Nanobody design against a Piscirickettsiaceae tetratricopeptide repeat protein

The target is a tetratricopeptide repeat protein from Piscirickettsiaceae, or possibly one domain of it: METPTNAISQSVSQQAQAAFVAGDHAEALSLLKQAIETDPNHPTWGLDLARMTFQTGRLAKAKAILASLPKSQRTTHEAKTLSTLFQFSEIIADAPEMNNLKDTLQQNPNHLESLYQLAAYWMLHHQIEKAMDCLLQSIRFDKTDRGGRAQQLLLAIFTLLQDDHPQQINAYRRQLQGILF

The starting nanobody, numbered sequentially rather than by an antibody scheme: QVQLVESVGGLVQPGDSLRLSCAASGPTSSITLMAWFRQVPGKEREFVSHINSDGGTNYADSVEGRFTISRDSAKRTVYLQMNTLAPEDTAAYYCAALYFLSLFPSRQEEYASWGQGTLVTVSS

Structure prediction before any mutation:
């Protein structure tokens, strides 16, 4: 029996999650789309749809869904988390395979594109220290490469992980500050 | 639905080792990450270790160097080798599966499937 708003949200989101887990990806997306038609201002269903669309391998469509959400939803912590996840995935979409990046860095340890792409791979493999080390190395070598993209990505990682790893993030903030100043 | 079944835990002495397994059945192709959590009665469930599909691993600080997570994809099984056990490792251990790519795999809220839990007791 459906009851509180959070329980109803879990009911639709839980049904979509159950369908997705069962491999019924089209059904999972259809449930969310139908729910959104009944309440376009529901606080989480649009974000759920973007996330599940991403998990089917459709990054461009997932980004379009996120961008289409009302401003109040796009500025949430959850939306910023999805945006950062999409950014990492975009970096590796046309990148060489991870082993090729490692080979390039063995021959040229300061190859800036490879450091940037490998950092994104490490984040998606949940190796946050290795990702941050790659970005710091890139910044140490060239702070301004392509508009300072390595620093921008490192700051996004700091924001993303501050609450989960406060001491580690603070240590890396100090290292970045030592490089920049 | 994916079902996760942990092996039987046990009662052991300090310094002993114990190996837990977690067998996954059902539609497991969508699983992106497997993890172990543990819960001491009266405390919040806490992260122990996770392993992704490529074999990359992470550990909580409290168990790093003593515990090893591994997997056997052919058997759809994840293992937790627990060495140098101490009384503070006494807990119910849970296997969990994550289906969405997440940047927070240490948070229990990210996991959609859970085993029933298995008790490991290390005598004091």
């Amino acid at each position: 029996m459906e009851t509180p708003t959070n329980a109803i949200s879990q009911s639709v989101s839980q049904q979509a999650q159950a369908a997705f887990v069962a491999g019924d990806h089209a059904e999972a997306l259809s449930l969310l789309k139908q729910a959104i038609e009944t309440d376009p201002n529901h606080p989480t269903w649009g974000l759920d749809l973007a996330r599940m669309t991403f998990q089917t391998g459709r990054l461009a469509k997932a980004k379009a869904i996120l961008a289409s959400l009302p401003k109040s939803q796009r500025t949430t912590h959850e939306a910023k988390t999805l945006s950062t996840l999409f950014q990492f995935s975009e970096i590796i979409a046309d990148a060489p395979e991870m082993n090729n990046l490692k080979d390039t860095l063995q021959q040229n340890p300061n190859h800036l594109e490879s450091l940037y792409q490998l950092a994104a791979y490490w984040m998606l493999h949940h190796q946050i220290e290795k990702a941050m080390d790659c970005l710091l190395q890139s910044i140490r070598f060239d702070k301004t490469d392509r508009g300072g993209r390595a620093q921008q990505l490192l700051l996004a990682i700091f924001t993303l992980l501050q609450d989960d790893h406060p001491q580690q993030i603070n240590a890396y903030r100090r290292q970045l500050q030592g490089i920049l100043f | 639905q994916v079902q996760l079944v942990e092996s039987v835990g046990g009662l052991v002495q300090p310094g002993d080792s114990l190996r837990l397994s977690c067998a996954a059945s059902g539609p497991t192709s969508s699983i992106t990450l497997m993890a172990w959590f543990r819960q001491v009665p009266g405390k919040e469930r806490e992260f122990v270790s996770h392993i992704n599909s490529d074999g990359g691993t992470n550990y909580a600080d409290s168990v790093e160097g003593r515990f090893t997570i591994s997997r056997d994809s052919a058997k759809r099984t994840v293992y937790l080798q627990m060495n140098t056990l101490a009384p503070e490792d006494t807990a119910a251990y849970y296997c969990a599966a994550l289906y969405f790519l997440s940047l927070f795999p240490s948070r229990q809220e990210e996991y959609a499937s859970w085993g029933q839990g298995t008790l490991v007791t290390v005598s004091s």

All structures and outcomes here are model predictions, and none has been checked by experiment.

The first step combines Ser30→Ile, Leu101→Phe and Phe104→Asn in the nanobody, and is computed to be strongly unfavorable. In the parent, Ser30 of CDR1 grazes target Val21. In CDR3, Leu101 lies against target Phe54, Leu85 and Leu124, and Phe104 covers target Thr81, Leu160, Leu161 and Asp164. The variant cannot be placed reliably on the target. A small polar asparagine may be a poor partner for the target's leucines, but this step does not separate the three substitutions.

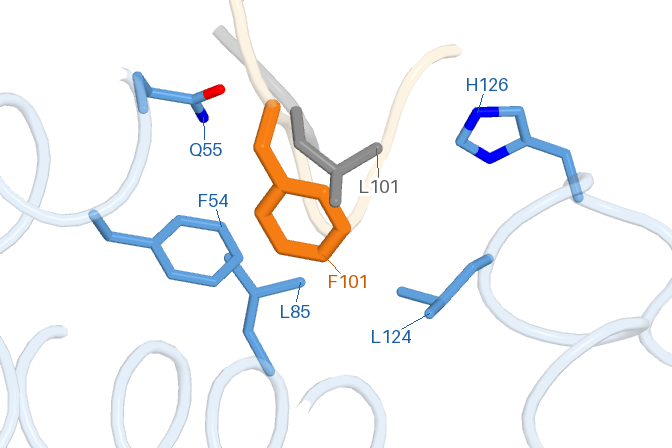
Leu101→Phe is overlaid on the parent's pose, with the old side chain gray, the new one orange, and target Phe54, Gln55, Leu85, Leu124 and His126 blue. These views use one predicted model apiece and draw its polar contacts as dashes; only those that persist from model to model count as bonds in the text.

Leu103→Trp, in CDR3 of the starting design, is also computed to be strongly unfavorable. The leucine sits in a hydrophobic patch formed by target Leu85, Phe88 and Leu160, and with tryptophan no dependable complex emerges. The larger ring may not fit the loop as it is arranged in this parent.

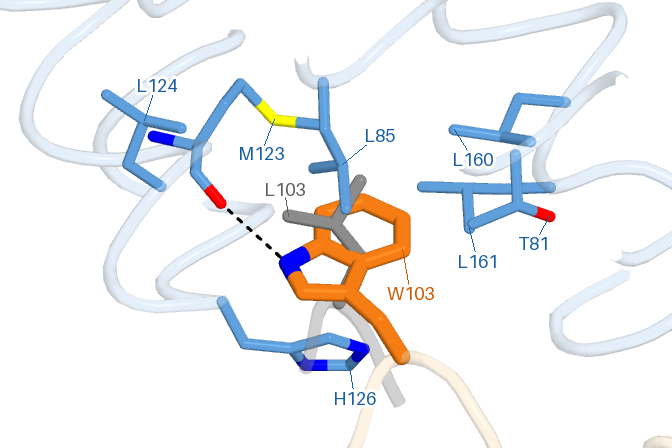
Leu103→Trp is shown among target Thr81, Leu85, Met123, Leu160 and Leu161.

Ser30→Thr is computed to be neutral, so the starting design remains the parent. Either side chain only brushes target Val21, and the added methyl group appears to gain nothing.

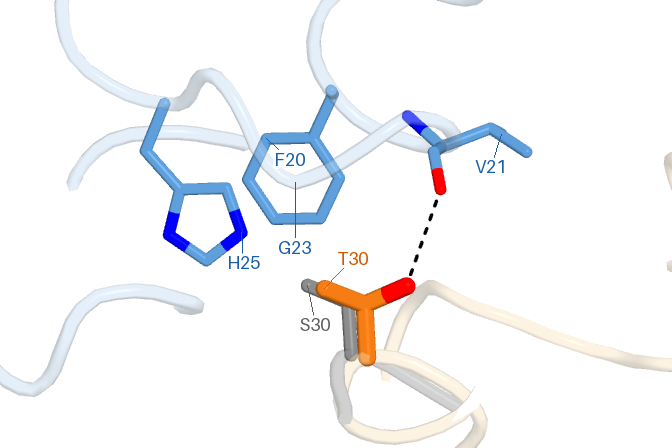
Ser30→Thr is shown beside target Phe20, Val21, Gly23 and His25.

On its own, Leu101→Phe is computed to be favorable and is carried forward. The ring keeps the contact with target Leu85 but exchanges Phe54 and Leu124 for Thr81, Met123, His126 and Ile128, a largely nonpolar surface that plausibly suits a broad aromatic group. The backbone hydrogen bond to target Gln55 now comes from binder Tyr99 instead of position 101. Binder Ser30 gains a hydrogen bond to target His25, and binder Leu103 trades target Phe88 for Thr81, while His50 and Asn58 of CDR2 lose their interactions with target His126. The first step's penalty therefore seems to involve one or both of its other substitutions.

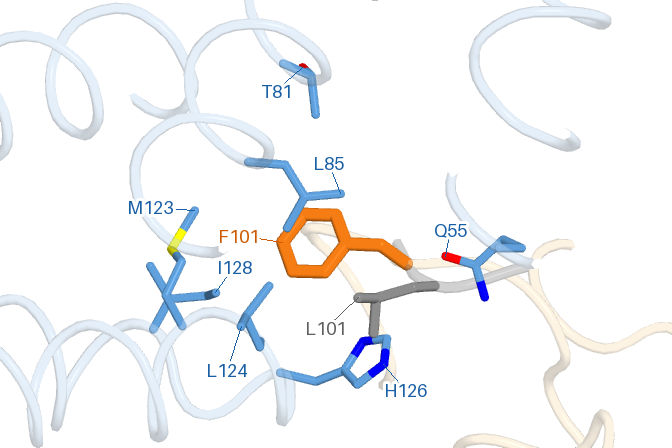
Leu101→Phe is shown with target Thr81, Leu85, Met123, His126 and Ile128.

The next step, Leu98→His in CDR3, is computed to be highly unfavorable. Leu98 makes only glancing contact with target His126, which hardly explains why the variant has no settled binding mode. The leucine may support the shape of CDR3 in a way that a polar ring cannot.

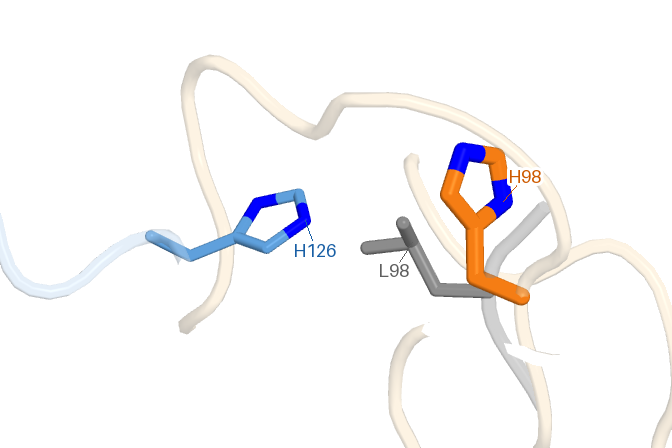
Leu98→His is overlaid on the parent's pose near target His126.

A strongly unfavorable result is computed for Leu33→Thr. This CDR1 leucine rests against target His126, and the variant's position on the target is uncertain. Threonine is shorter and more polar, so it probably cannot cover the histidine ring in the same way.

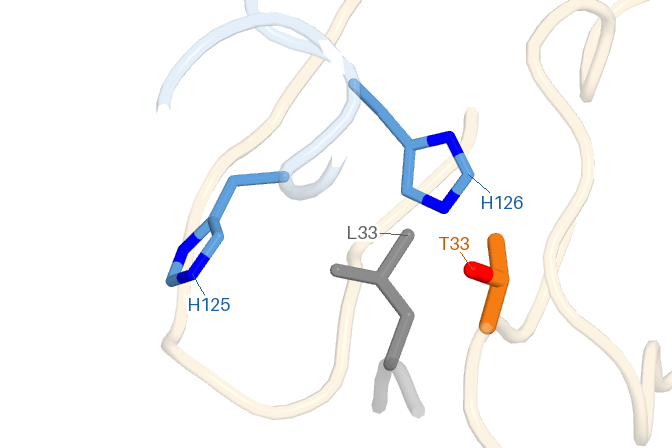
Leu33→Thr is shown next to target His125 and His126.

Thr57→Asn, in CDR2, is computed to make little difference and is not kept. Threonine lightly contacts target Gln127 and Lys130, whereas the asparagine variant forms a backbone hydrogen bond to Gln127. Such a bond needs no particular side chain, and Thr57 makes it too in the starting design.

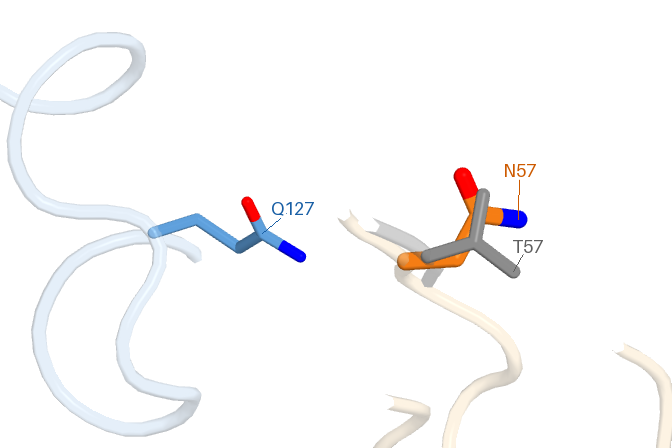
Thr57→Asn is shown beside target Gln127.

Ser30→Thr returns, now on the Phe101 parent, and is computed to be strongly unfavorable. Here the serine hydrogen-bonds to target His25, while threonine only skims Val21 and His25. The nanobody shifts on the target, and its Asp54 loses close packing with target His125. A substitution that is neutral in the starting design thus becomes costly, perhaps because the branched side chain now has a hydrogen bond to disturb.

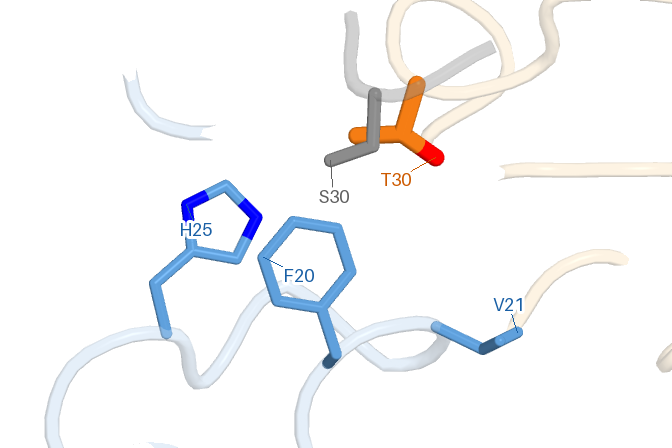
Ser30→Thr is shown with target Phe20, Val21 and His25.

Removing a CDR2 side chain with Asp54→Gly is computed to be highly unfavorable. The aspartate both lies against target His125 and hydrogen-bonds to it, and without it the modelled complex is unreliable. Glycine offers no carboxylate to the histidine and may also loosen the loop.

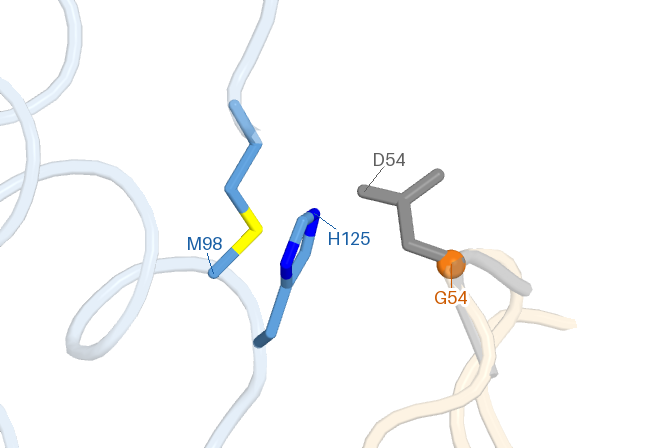
Asp54→Gly is overlaid on the parent's pose near target Met98 and His125.

Together, Ser29→His, Phe101→Trp and Leu103→Trp are computed to be favorable, and all three enter the parent. Position 29 has no persistent target contact before or after. Trp101 retains the phenylalanine's partners, adds target Leu124 and hydrogen-bonds to the backbone of target Met123. Trp103 keeps the leucine's contacts with target Thr81, Leu160 and Leu161, extends to Met123, Ile128 and Ile157, and hydrogen-bonds to Thr81.

An indole offers a wide nonpolar face and an NH donor, which seems well matched to a hydrophobic site with scattered acceptors. The contacts point to the tryptophans, though no substitution is isolated here. Since Leu103→Trp alone is strongly unfavorable in the starting design, its fit appears to depend on context, possibly on an aromatic neighbor at 101.

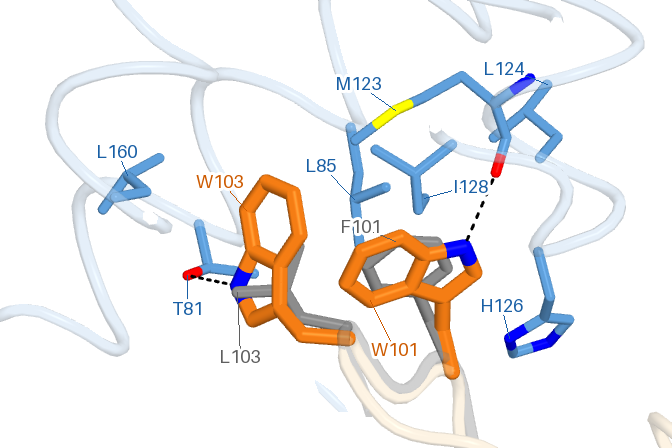
Phe101→Trp and Leu103→Trp are shown among target Thr81, Leu85, Met123, Leu124, His126, Ile128 and Leu160.

The combination of Pro27→Thr, Asn58→Gln and Tyr99→Pro is computed to be strongly unfavorable. In the parent, Pro27 sits against target Ala22 and Gly23, Asn58 grazes target Gln127, and Tyr99 covers target Val21 while its backbone bonds to Gln55. The variant yields no trustworthy placement. Proline at 99 is a plausible cause, since it removes both an aromatic ring and a backbone NH and constrains CDR3, but the other two substitutions may contribute.

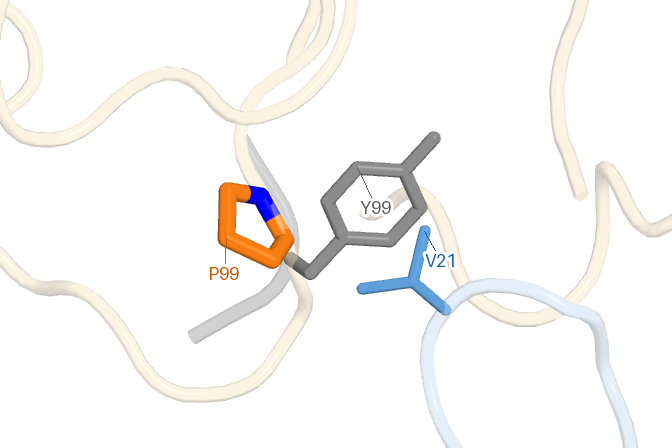
Tyr99→Pro is overlaid on the parent's pose beside target Val21.

Leu33→Tyr is likewise computed to be very unfavorable. The leucine's contact with target His126 gives way to a poorly defined complex. With both the smaller threonine and the larger tyrosine faring badly, this position seems to need a nonpolar side chain of about leucine's size.

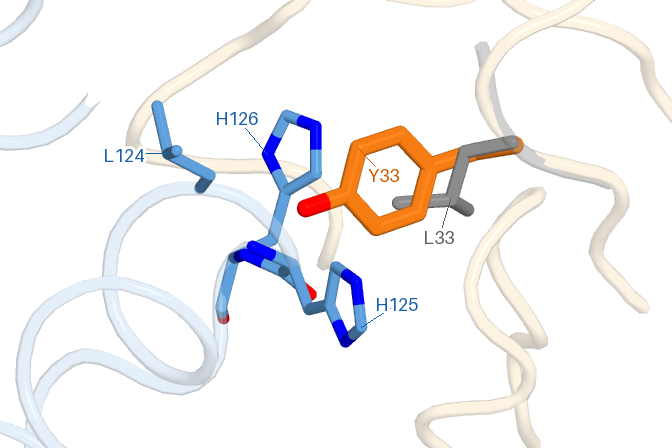
Leu33→Tyr is overlaid on the parent's pose near target Leu124, His125 and His126.

At the end of CDR3, Ser113→Met is computed to be strongly unfavorable. Serine only just reaches target Val21, and the methionine variant has no clear position on the target. So slight a contact does not explain the size of the effect.

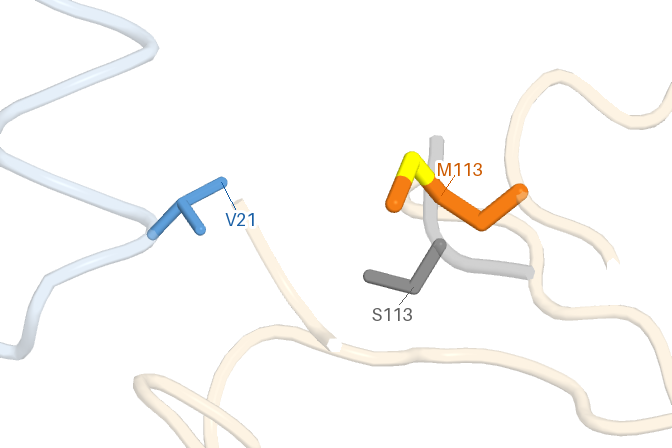
Ser113→Met is shown near target Val21.

For Trp101→Glu, the computed effect is highly unfavorable. The indole is surrounded by target Thr81, Leu85, Met123, Leu124, His126 and Ile128, and no reliable arrangement is found once it is gone. Glutamate would probably bury a charge among mostly nonpolar groups, and its carboxylate cannot donate the hydrogen bond to the target's Met123 backbone.

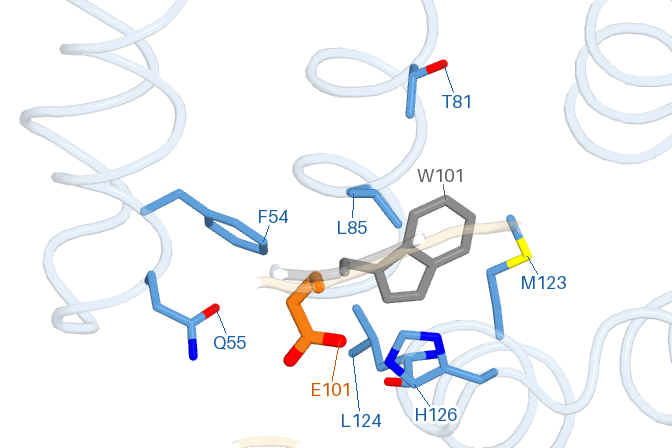
Trp101→Glu is overlaid on the parent's pose among target Thr81, Leu85, Met123, Leu124 and His126.

Gly56→Ile, in CDR2, is computed to be favorable and gives the new parent. Where glycine merely brushes target Gln127, isoleucine lies across Met98, Trp122, His125 and Gln127. Binder Asn52 loses its hydrogen bond to the backbone of target His125, and binder Asp54 no longer packs closely with that residue. The new hydrophobic contact with the target's methionine and tryptophan apparently outweighs those losses.

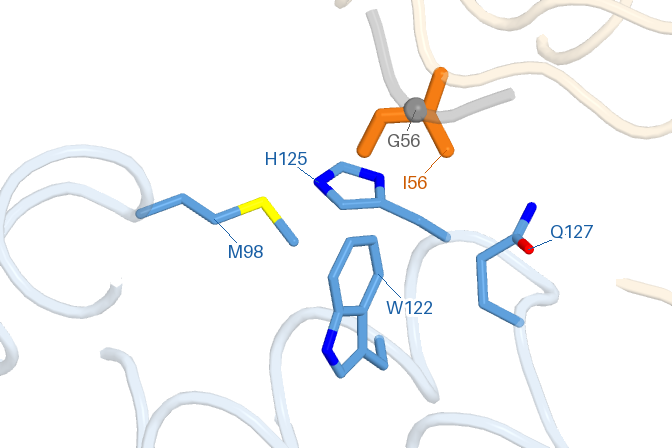
Gly56→Ile is shown with target Met98, Trp122, His125 and Gln127.

The step Leu98→Val is computed to be strongly unfavorable. Valine loses the leucine's light contact with target His126, and the nanobody changes position. Binder Phe100 gains target Leu82 and Leu85, and binder Trp103 also reaches Leu85. However, binder Ser30 and Asn52 lose their hydrogen bonds to target His25 and His125, respectively, and binder Tyr99 leaves target Val21. Taken with the histidine variant, this suggests that leucine's particular shape helps position the loops, and that being hydrophobic is not enough.

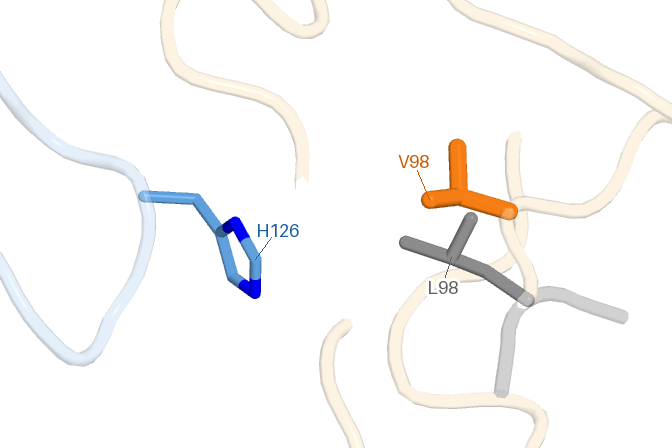
Leu98→Val is shown near target His126.

In CDR1, Thr32→Leu is computed to be favorable and is retained. Threonine makes only marginal contact with target Gln55 and His126, whereas leucine settles against His126. The longer nonpolar side chain probably helps enclose a ring already flanked by binder Leu33, Trp101 and Pro105.

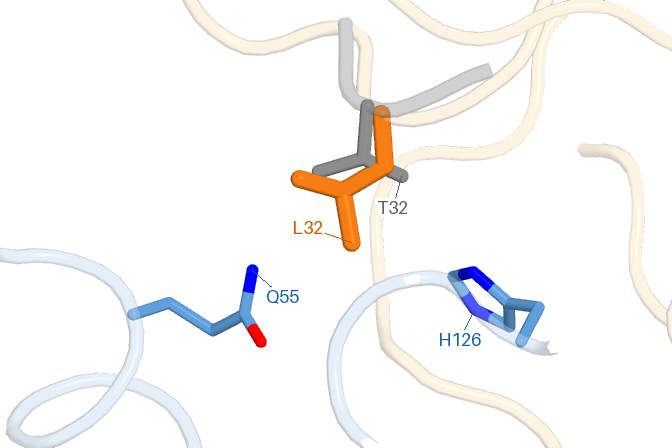
Thr32→Leu is shown beside target Gln55 and His126.

Tyr99→Phe is computed to be essentially neutral, and the parent keeps tyrosine. Both rings rest on target Val21, and both residues make the backbone hydrogen bond to target Gln55, so the hydroxyl appears dispensable.

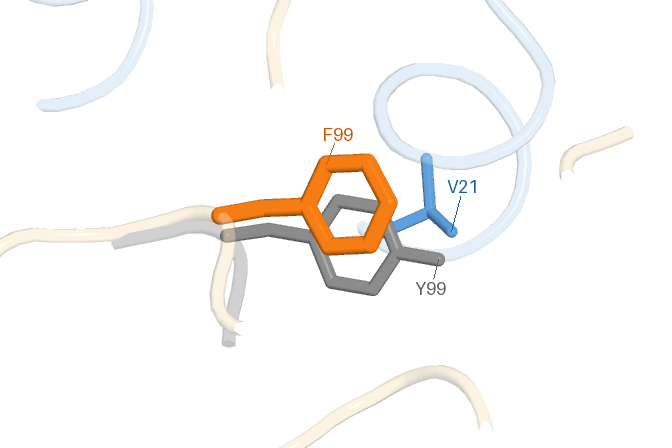
Tyr99→Phe is shown next to target Val21.

The best design carries Ser29→His, Thr32→Leu, Gly56→Ile, Leu101→Trp and Leu103→Trp. It is computed to be far more favorable than the start, and its interface is predicted with confidence.

Its sequence is: QVQLVESVGGLVQPGDSLRLSCAASGPTHSILLMAWFRQVPGKEREFVSHINSDGITNYADSVEGRFTISRDSAKRTVYLQMNTLAPEDTAAYYCAALYFWSWFPSRQEEYASWGQGTLVTVSS

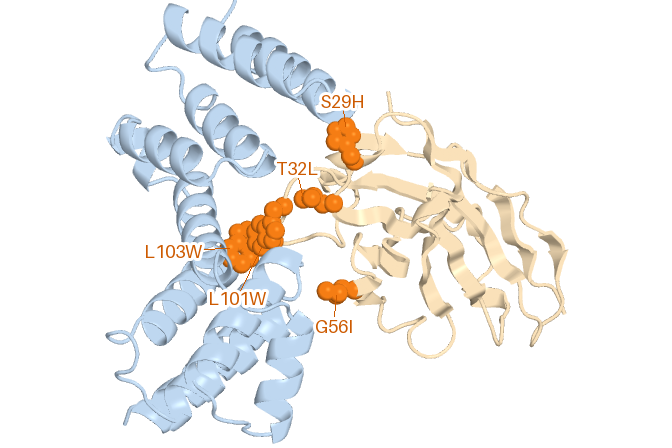
The final complex is shown with the target pale blue, the nanobody pale orange, and the side chains that differ from the start as orange spheres.

The predictions favor a binder with an aromatic CDR3 laid across the target's helices. Trp101 and Trp103 cover the surface around target Thr81, Leu85, Met123, Ile128 and Leu160, pairing hydrophobic bulk with hydrogen bonds. On one side, tyrosine or phenylalanine at 99 meets target Val21, and binder Phe100 lies among target Gln17, Phe20, Arg51, Met52 and Gln55. On the other, binder Phe104 contacts target Leu161, Asp164 and His165, and binder Arg107 forms a salt bridge with Asp164. The case for Phe100, Phe104 and Arg107 rests on modelled contacts, since none is varied alone.

Around the target's His125, His126 and Gln127, the predictions favor aliphatic side chains supported by polar ones. Binder leucines at 32 and 33 sit against His126, and isoleucine at 56 reaches target Met98 and Trp122, while binder Asn52 and Asp54 hydrogen-bond to His125. They also favor keeping the binder's Ser30 for its bond to target His25, along with its Leu98 and Ser113 despite their faint contacts. In the binder, they argue against a negative charge at 101, glycine at 54, a smaller or bulkier polar residue at 33 and, less certainly, proline at 99 or asparagine at 104. Tryptophan at 103 is favored only in the combination that includes tryptophan at 101, so the two are best carried together.